A binder for this site has to cover exposed hydrocarbon side chains while accommodating the charged groups and backbone polar atoms around them. The site spans helices and loops of a DNA-binding protein from Spirochaetales, and the binder is a nanobody. All structures and outcomes here are computed from models of the interface, and none is measured.

Target sequence: MKVMTSLRALLALNMKEQRRISGISQAKLAEKVNTSTHYIGMIETGKKFPSPEMLERIAAALAIDSPDLFSKKDYSPDAIKKFEEQVLQDIENVMAARLKELQQDTQRKS

Starting nanobody: DVQLQESGGGLVQAGGSLRLSCAASGSISSFRSMGWWRQAPGKEREFVARISRRGNTLLADSVKGRFTISIDSAENTLALQMNRLKPEDTAVYYCFADYRKVYWGQGTQVTVSS

Backbone model:
Amino acid sequence: MKVMTSLRALLALNMKEQRRISGISQAKLAEKVNTSTHYIGMIETGKKFPSPEMLERIAAALAIDSPDLFSKKDYSPDAIKKFEEQVLQDIENVMAARLKELQQDTQRKS
Amino acid sequence: DVQLQESGGGLVQAGGSLRLSCAASGSISSFRSMGWWRQAPGKEREFVARISRRGNTLLADSVKGRFTISIDSAENTLALQMNRLKPEDTAVYYCFADYRKVYWGQGTQVTVSS
């Protein structure tokens, strides 16, 4: 494992935890998303990484949102909540600014 | 720390209904999900229902069609509407919130008499 946490490692850890929270087995999750238990097991050991569409199906089957499959654990809810809110706000601000720039460029002459 | 407090439990006859509530000390919109587990005397805990921030739900097969889980953002509460109750539903019901870790309430007793 790298010094930095990989997306494969985060997914594997979060899927195991989210299944435990809902009390469902790898086999039950596989059934819900129409795949094999073996495939779920490979994701949870870091040997496979699913497509975006499969990630969305997995999140729905676990009753969480897709980004939560990659959440880091945090023992200080306030500090991590602030960090997450800042990151989400930064992403929204950048997207909004770039959309406004595009709109202004296309409407420059009208 | 997240603090959770259940309410709405009690004694009800089979076929009746109850509505459980769970009040949270933090904003519910910040949790990955909230839900319910239950534990009957002498038995292991059993998953009941879970709901995500966006309203995706998961219900145990044993309660599908009878129980409904919902979030009231204005009141900052989680609710479990339990209809057509059976004696097998008798248990202590625990609210949980999944934030950075799982936080649990202290539980509320539901007793369904035949």

Numbering is sequential along each chain, without an antibody scheme. Every substitution is in the binder, and each candidate is made from and compared with the baseline, the best design so far.

Problem 1. What does S27->V + F96->Y, in CDR1 and CDR3, do to the starting design?

Solution. Predicted affinity decreases, and the baseline stays. Position 27 has no lasting target contact in either form. Y96 lies against target I21 as F96 does, but binder R50 loses its contact with I21. The added hydroxyl may disturb this nonpolar cluster, though neither substitution is tested alone.

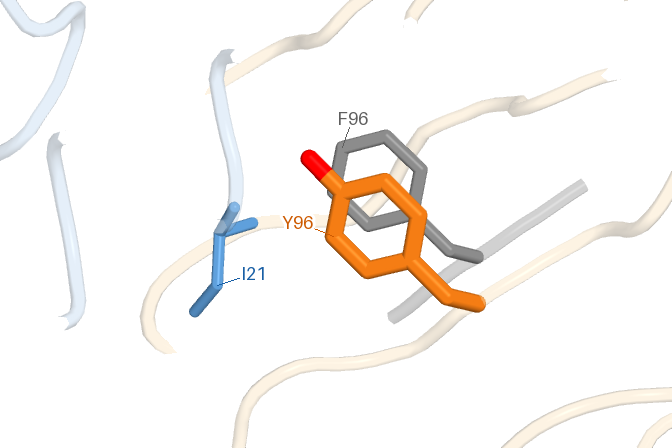
F96->Y beside target I21, with the old side chain gray, the new one orange and the target blue. Here and below, any dashes link polar atoms that lie close in one sampled model; the text goes by what most predictions agree on, which may be fewer bonds.

Problem 2. How does R50->N, in CDR2, fare?

Solution. This candidate is expected to be a weaker binder. R50 hydrogen-bonds to target Q18 and S22 and to the backbone of Q18 and L62, while resting against I21 and A63. The shorter asparagine only grazes S22, L62 and A63, and binder R53 loses its salt bridge to target D65. New backbone hydrogen bonds at target D68 and D74 apparently cannot compensate.

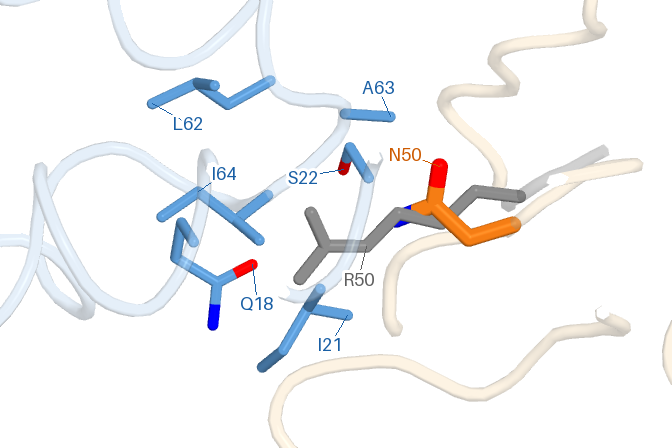
R50->N among target Q18, I21, S22, L62 and A63.

Problem 3. What follows from V102->F in CDR3?

Solution. Computed binding goes down. Both side chains contact target I21, but the nanobody shifts its position with phenylalanine. The ring may be too bulky for the original arrangement.

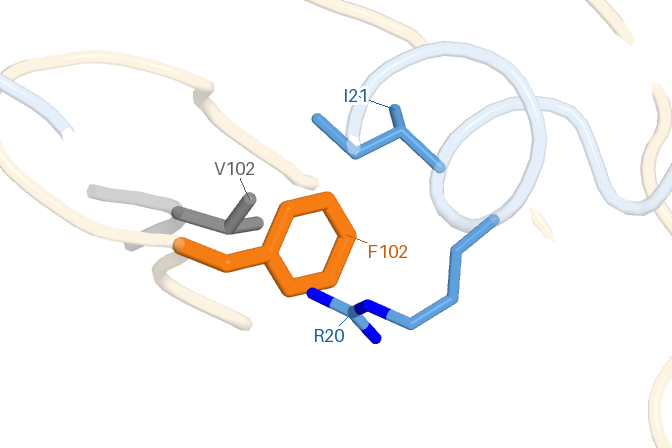
V102->F with target R20 and I21.

Problem 4. What is the effect of R50->G + F96->S, in CDR2 and CDR3?

Solution. Predicted affinity decreases sharply, and no reliable model of the complex emerges. Glycine removes the arginine's hydrogen-bonding side chain, and serine removes the ring covering target I21. Both losses plausibly contribute.

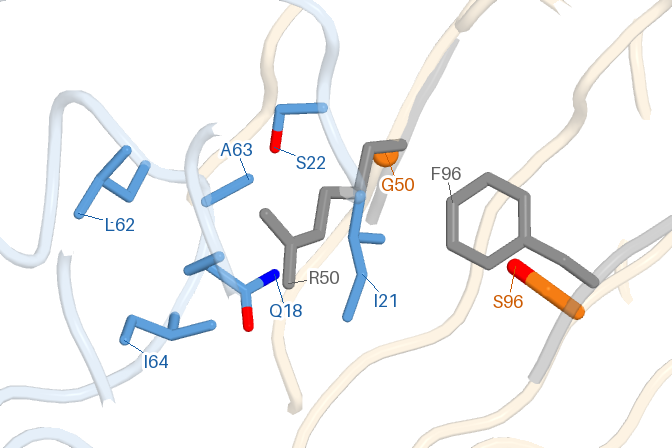
R50->G + F96->S with target Q18, I21, S22 and L62.

Problem 5. How does S52->G, in CDR2, compare with the baseline?

Solution. Computed binding is about the same, so serine stays. S52 rests against target I64, whereas glycine only brushes A63. Binder N56 gains a contact with target A63, which may offset the loss.

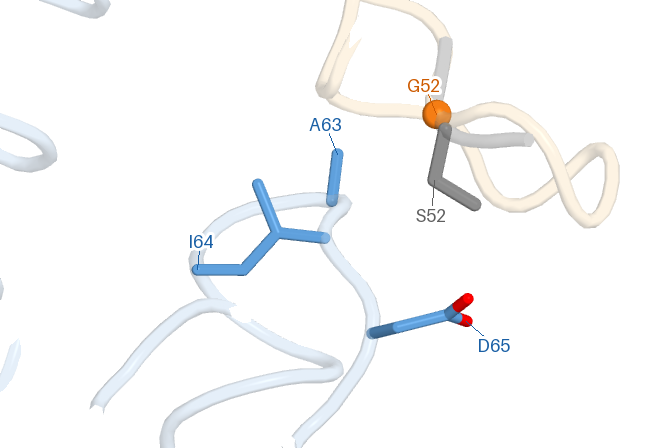
S52->G beside target A63, I64 and D65.

Problem 6. What about S52->Y at the same position?

Solution. This candidate is expected to be a far weaker binder. It cannot be placed on the target with confidence, so its contacts are unknown. Since glycine is tolerated, crowding near target I64 is a likelier cause than loss of the serine hydroxyl.

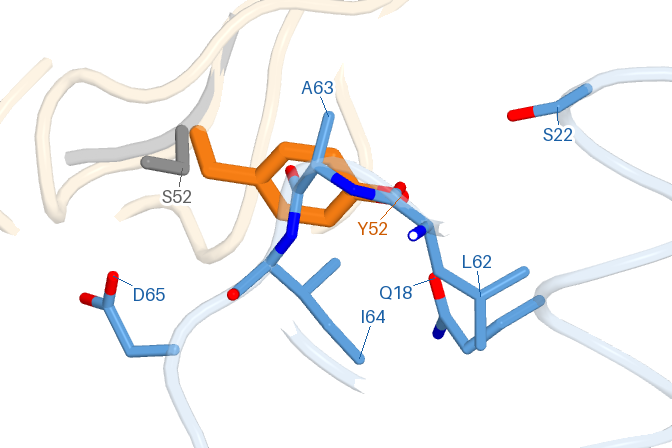
S52->Y laid onto the baseline's pose, with target residues including A63, I64 and D65.

Problem 7. What does R50->H + R53->N do in CDR2?

Solution. Computed binding goes down steeply, leaving no dependable bound structure. Histidine lacks the reach of R50, and neutral asparagine cannot reproduce the salt bridges from R53 to target D65 and D68. The share due to each substitution is unresolved.

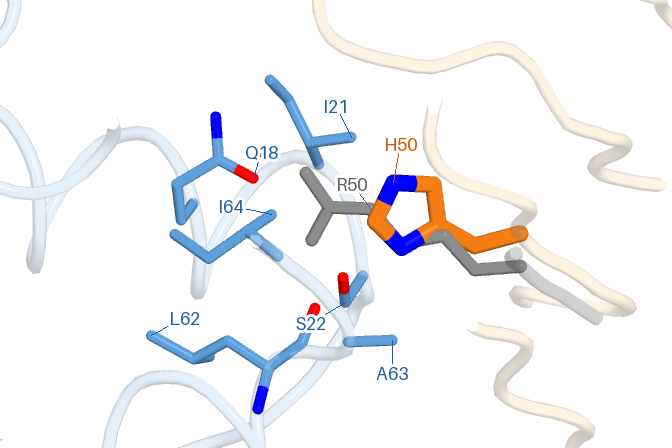
R50->H with target Q18, I21, S22 and L62.

Problem 8. Does R100->M, in CDR3, change the prediction?

Solution. Predicted affinity is essentially unchanged, and the baseline stands. Arginine only skims target K73, and methionine skims K73 and D74. Neither side chain seems engaged enough to matter much.

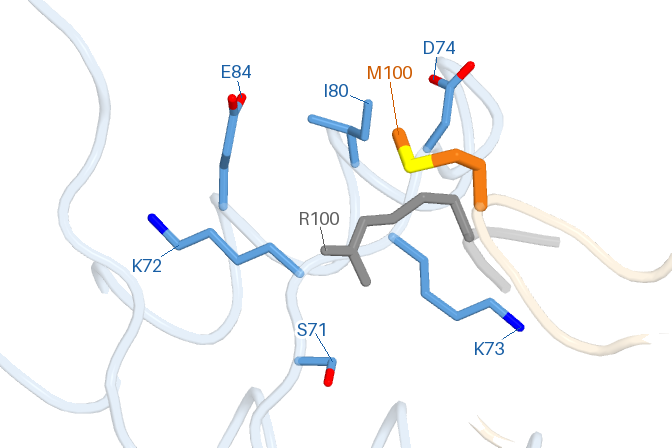
R100->M near target S71, K72, K73 and D74.

Problem 9. How does F96->V, in CDR3, fare?

Solution. Predicted affinity decreases greatly, and the binding arrangement becomes uncertain. Valine is hydrophobic but short, and probably cannot cover target I21 as the ring does. Made alone, this substitution suggests that position 96 needs size and shape as well as nonpolar character.

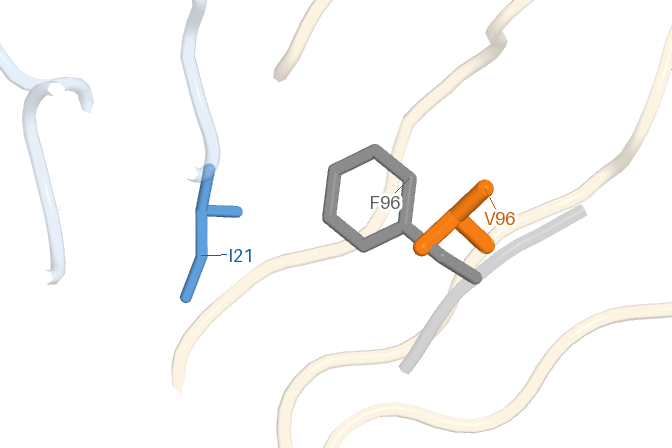
F96->V beside target I21.

Problem 10. What results from R100->F in CDR3?

Solution. Computed binding holds roughly level, so arginine remains. The ring makes only glancing contact with target K73 and D74, a charged stretch that probably offers it little to cover. Elsewhere, binder L58 settles against target K32 without evident benefit.

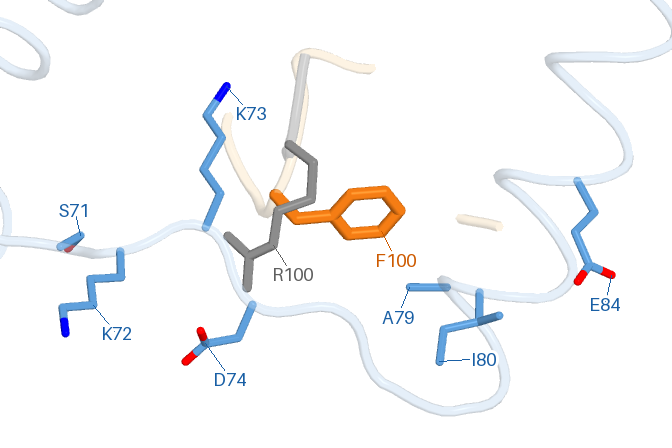
R100->F near target K73, D74, A79 and I80.

Problem 11. What happens with D98->S in CDR3?

Solution. A weaker binder is expected. D98 hydrogen-bonds to target Q18 and lies against I21, while serine loses the bond and hardly reaches I21. Binder L58 gains contact with target K32, but the length and hydrogen-bond acceptors of aspartate appear to be worth more.

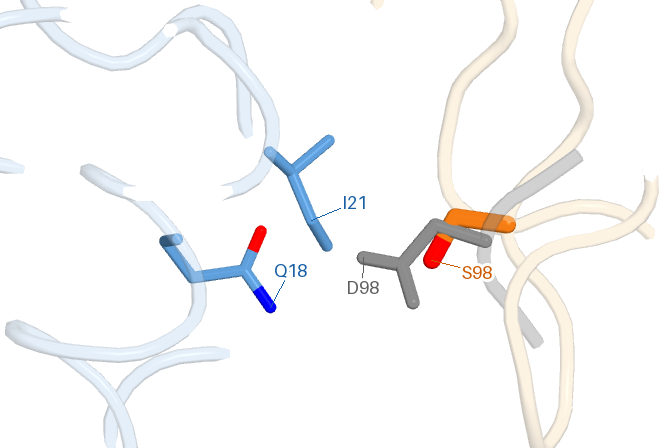
D98->S with target Q18 and I21.

Problem 12. What is the effect of R54->S + Y99->S, in CDR2 and CDR3?

Solution. Predicted affinity increases, and this candidate becomes the baseline. R54 lies against target D65 and forms a salt bridge with it, whereas S54 hydrogen-bonds to D65 through both backbone and side chain. Position 99 goes from no lasting contact to a light touch on target K73. Compact hydrogen bonds may suit the aspartate better than a flexible arginine does, but the gain belongs to the pair.

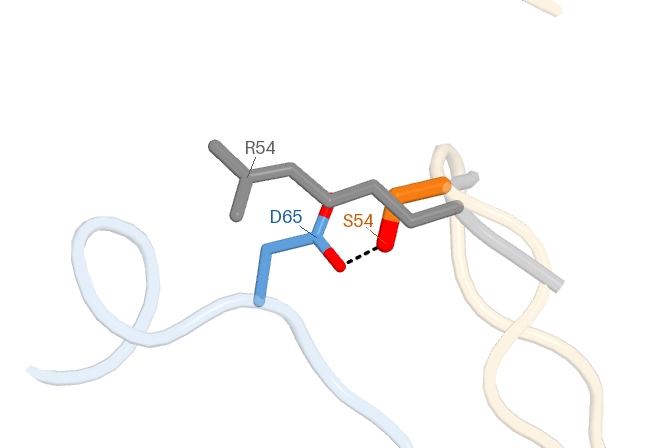
R54->S beside target D65.

Problem 13. How does L58->V, in CDR2, compare with this baseline?

Solution. Computed binding goes up, and valine is carried forward. Leucine only brushes target S22, K32, A61 and A63, while valine sits firmly against A61 and A63. Binder R50 also gains contact with target L62, and binder S52 with target A63. The shorter branched side chain seems to let CDR2 fit more closely.

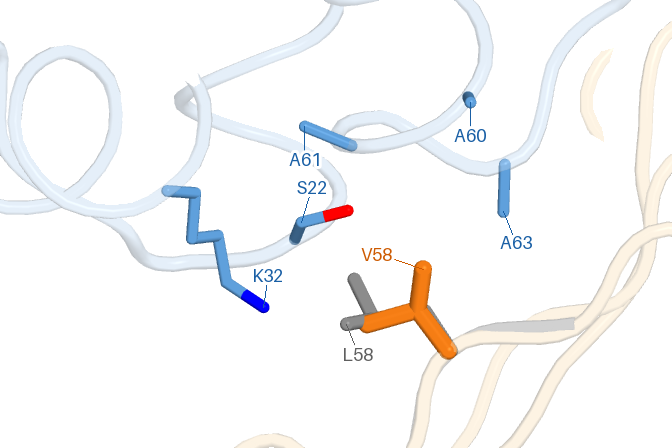
L58->V among target S22, K32, A61 and A63.

Problem 14. What does V58->T do at that position?

Solution. Predicted affinity decreases, so valine stays. Threonine keeps the contact with target A63 and hydrogen-bonds to target K32, but loses A61. Binder R53 also picks up a salt bridge to target D65. Because the two side chains are similar in shape, the likely cost is a hydroxyl where a methyl suits the alanine patch. Added polar contacts do not guarantee a gain.

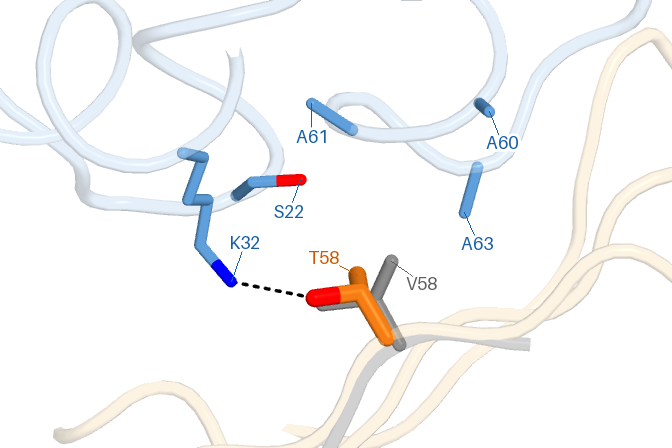
V58->T with target K32, A61 and A63.

Problem 15. What follows from S99->I in CDR3?

Solution. Computed binding scarcely moves, and serine is retained. In this baseline S99 has no persistent target contact, and isoleucine merely grazes target K73. The extra hydrocarbon apparently finds little to bury.

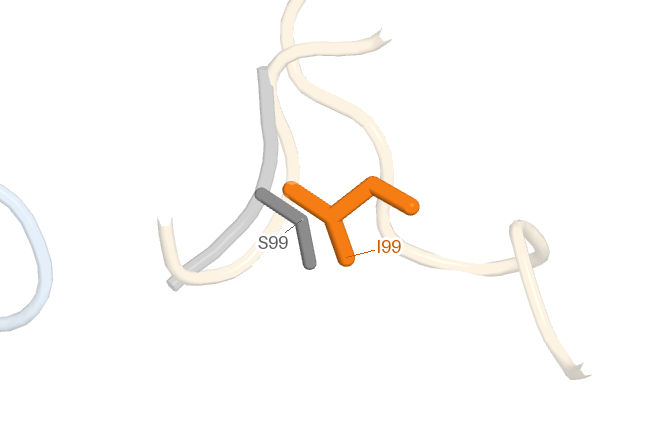
S99->I, with no target residue close enough to be drawn.

Problem 16. How does R32->I, in CDR1, fare?

Solution. This candidate is expected to be a stronger binder and becomes the baseline. Binder R32 hydrogen-bonds to target N14 and rests on D68. Isoleucine gives up that bond but fits against target I64, D68 and S71, plausibly offering a better nonpolar partner for I64.

The change also reaches CDR3, where the backbone of S99 now hydrogen-bonds to target K73, and R100 meets target D74 with a backbone-to-backbone bond. These gains seem to outweigh the packing lost between binder R50, S52 and V58 and target L62, A63 and A61, respectively.

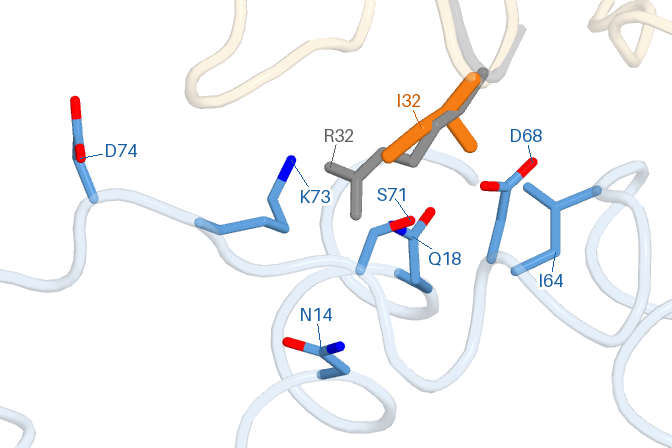
R32->I among target N14, I64, D68 and S71.

Problem 17. What results from S33->L + F96->M, in CDR1 and CDR3?

Solution. Computed binding goes down by a wide margin. Position 33 stays peripheral, trading faint contacts with target A63 and I64 for faint ones with Q18 and I64. M96 fails to hold target I21, and binder W37 loses its hydrogen bond to the I21 backbone and its packing against target I21 and G23. The ring of F96 may support this whole cluster, consistent with F96->V, although leucine could share the blame.

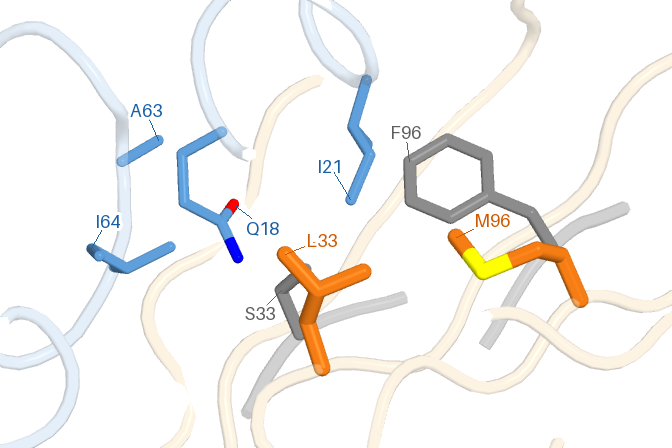
S33->L + F96->M with target Q18, I21, A63 and I64.

Problem 18. What does S52->R + N56->Y do in CDR2?

Solution. Predicted affinity decreases greatly, and the baseline is kept. In that baseline, S52 rests on target I64, hydrogen-bonds to D65 and pairs its backbone with that of A63. R52 contacts A63 and I64, bonds to the I64 backbone and forms a salt bridge with D65, while Y56 loses the light touch of N56 on A63 and D65.

Although binder V102 gains contact with target E17, binder I32 loses target I64, and R50 loses both its bond to the target Q18 backbone and its contact with A63. Bulk at position 52 may displace its neighbours, in keeping with S52->Y, but the two substitutions are not separated here.

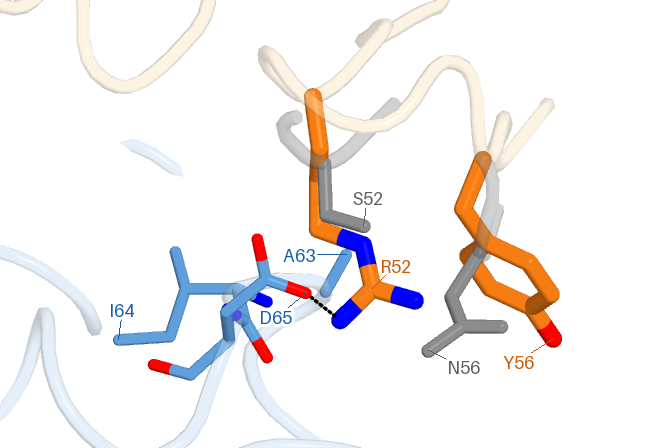
S52->R + N56->Y beside target A63, I64 and D65.

The best design carries R32->I + R54->S + L58->V + Y99->S. It is expected to be a far stronger binder than the start, and its interface is modelled with confidence.

Final sequence: DVQLQESGGGLVQAGGSLRLSCAASGSISSFISMGWWRQAPGKEREFVARISRSGNTVLADSVKGRFTISIDSAENTLALQMNRLKPEDTAVYYCFADSRKVYWGQGTQVTVSS

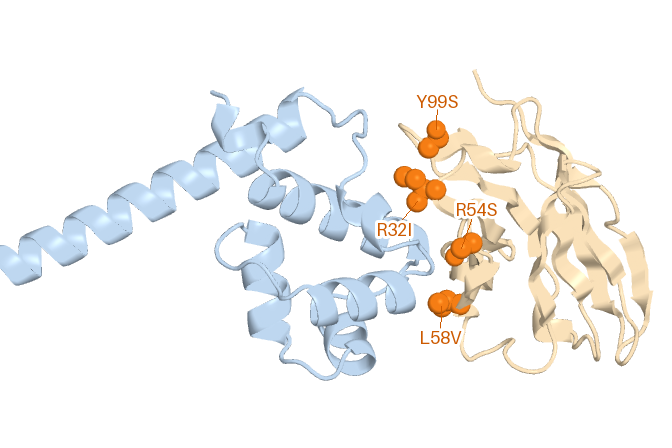
The final complex, with the target pale blue, the binder pale orange and the side chains that differ from the start as orange spheres.

The predictions favor a binder that surrounds target I21 with W37, F96 and V102, with F47 against neighbouring target S22. Phenylalanine is the best residue tried at 96, and valine is preferred to a ring at 102. Beside this cluster, R50 supplies a long hydrogen-bond donor for target Q18, S22 and L62, and D98 supplies an acceptor for Q18.

Along the target stretch from A61 to S71, compact side chains are favored: nonpolar isoleucine at binder position 32 and valine at 58, a small residue at 52, and serine at 54, which is tested only together with serine at 99. Salt bridges from binder R53 and D61 to target D68 and K28 remain in the final model, though their separate worth is unknown. Positions 99 and 100 tolerate varied side chains in the baselines where they are tested.

The predictions argue against shortening binder residues 50 or 98, replacing the phenylalanine at 96, adding bulk at 52 or 102, and making 58 polar, even when the substitution brings a new hydrogen bond or salt bridge.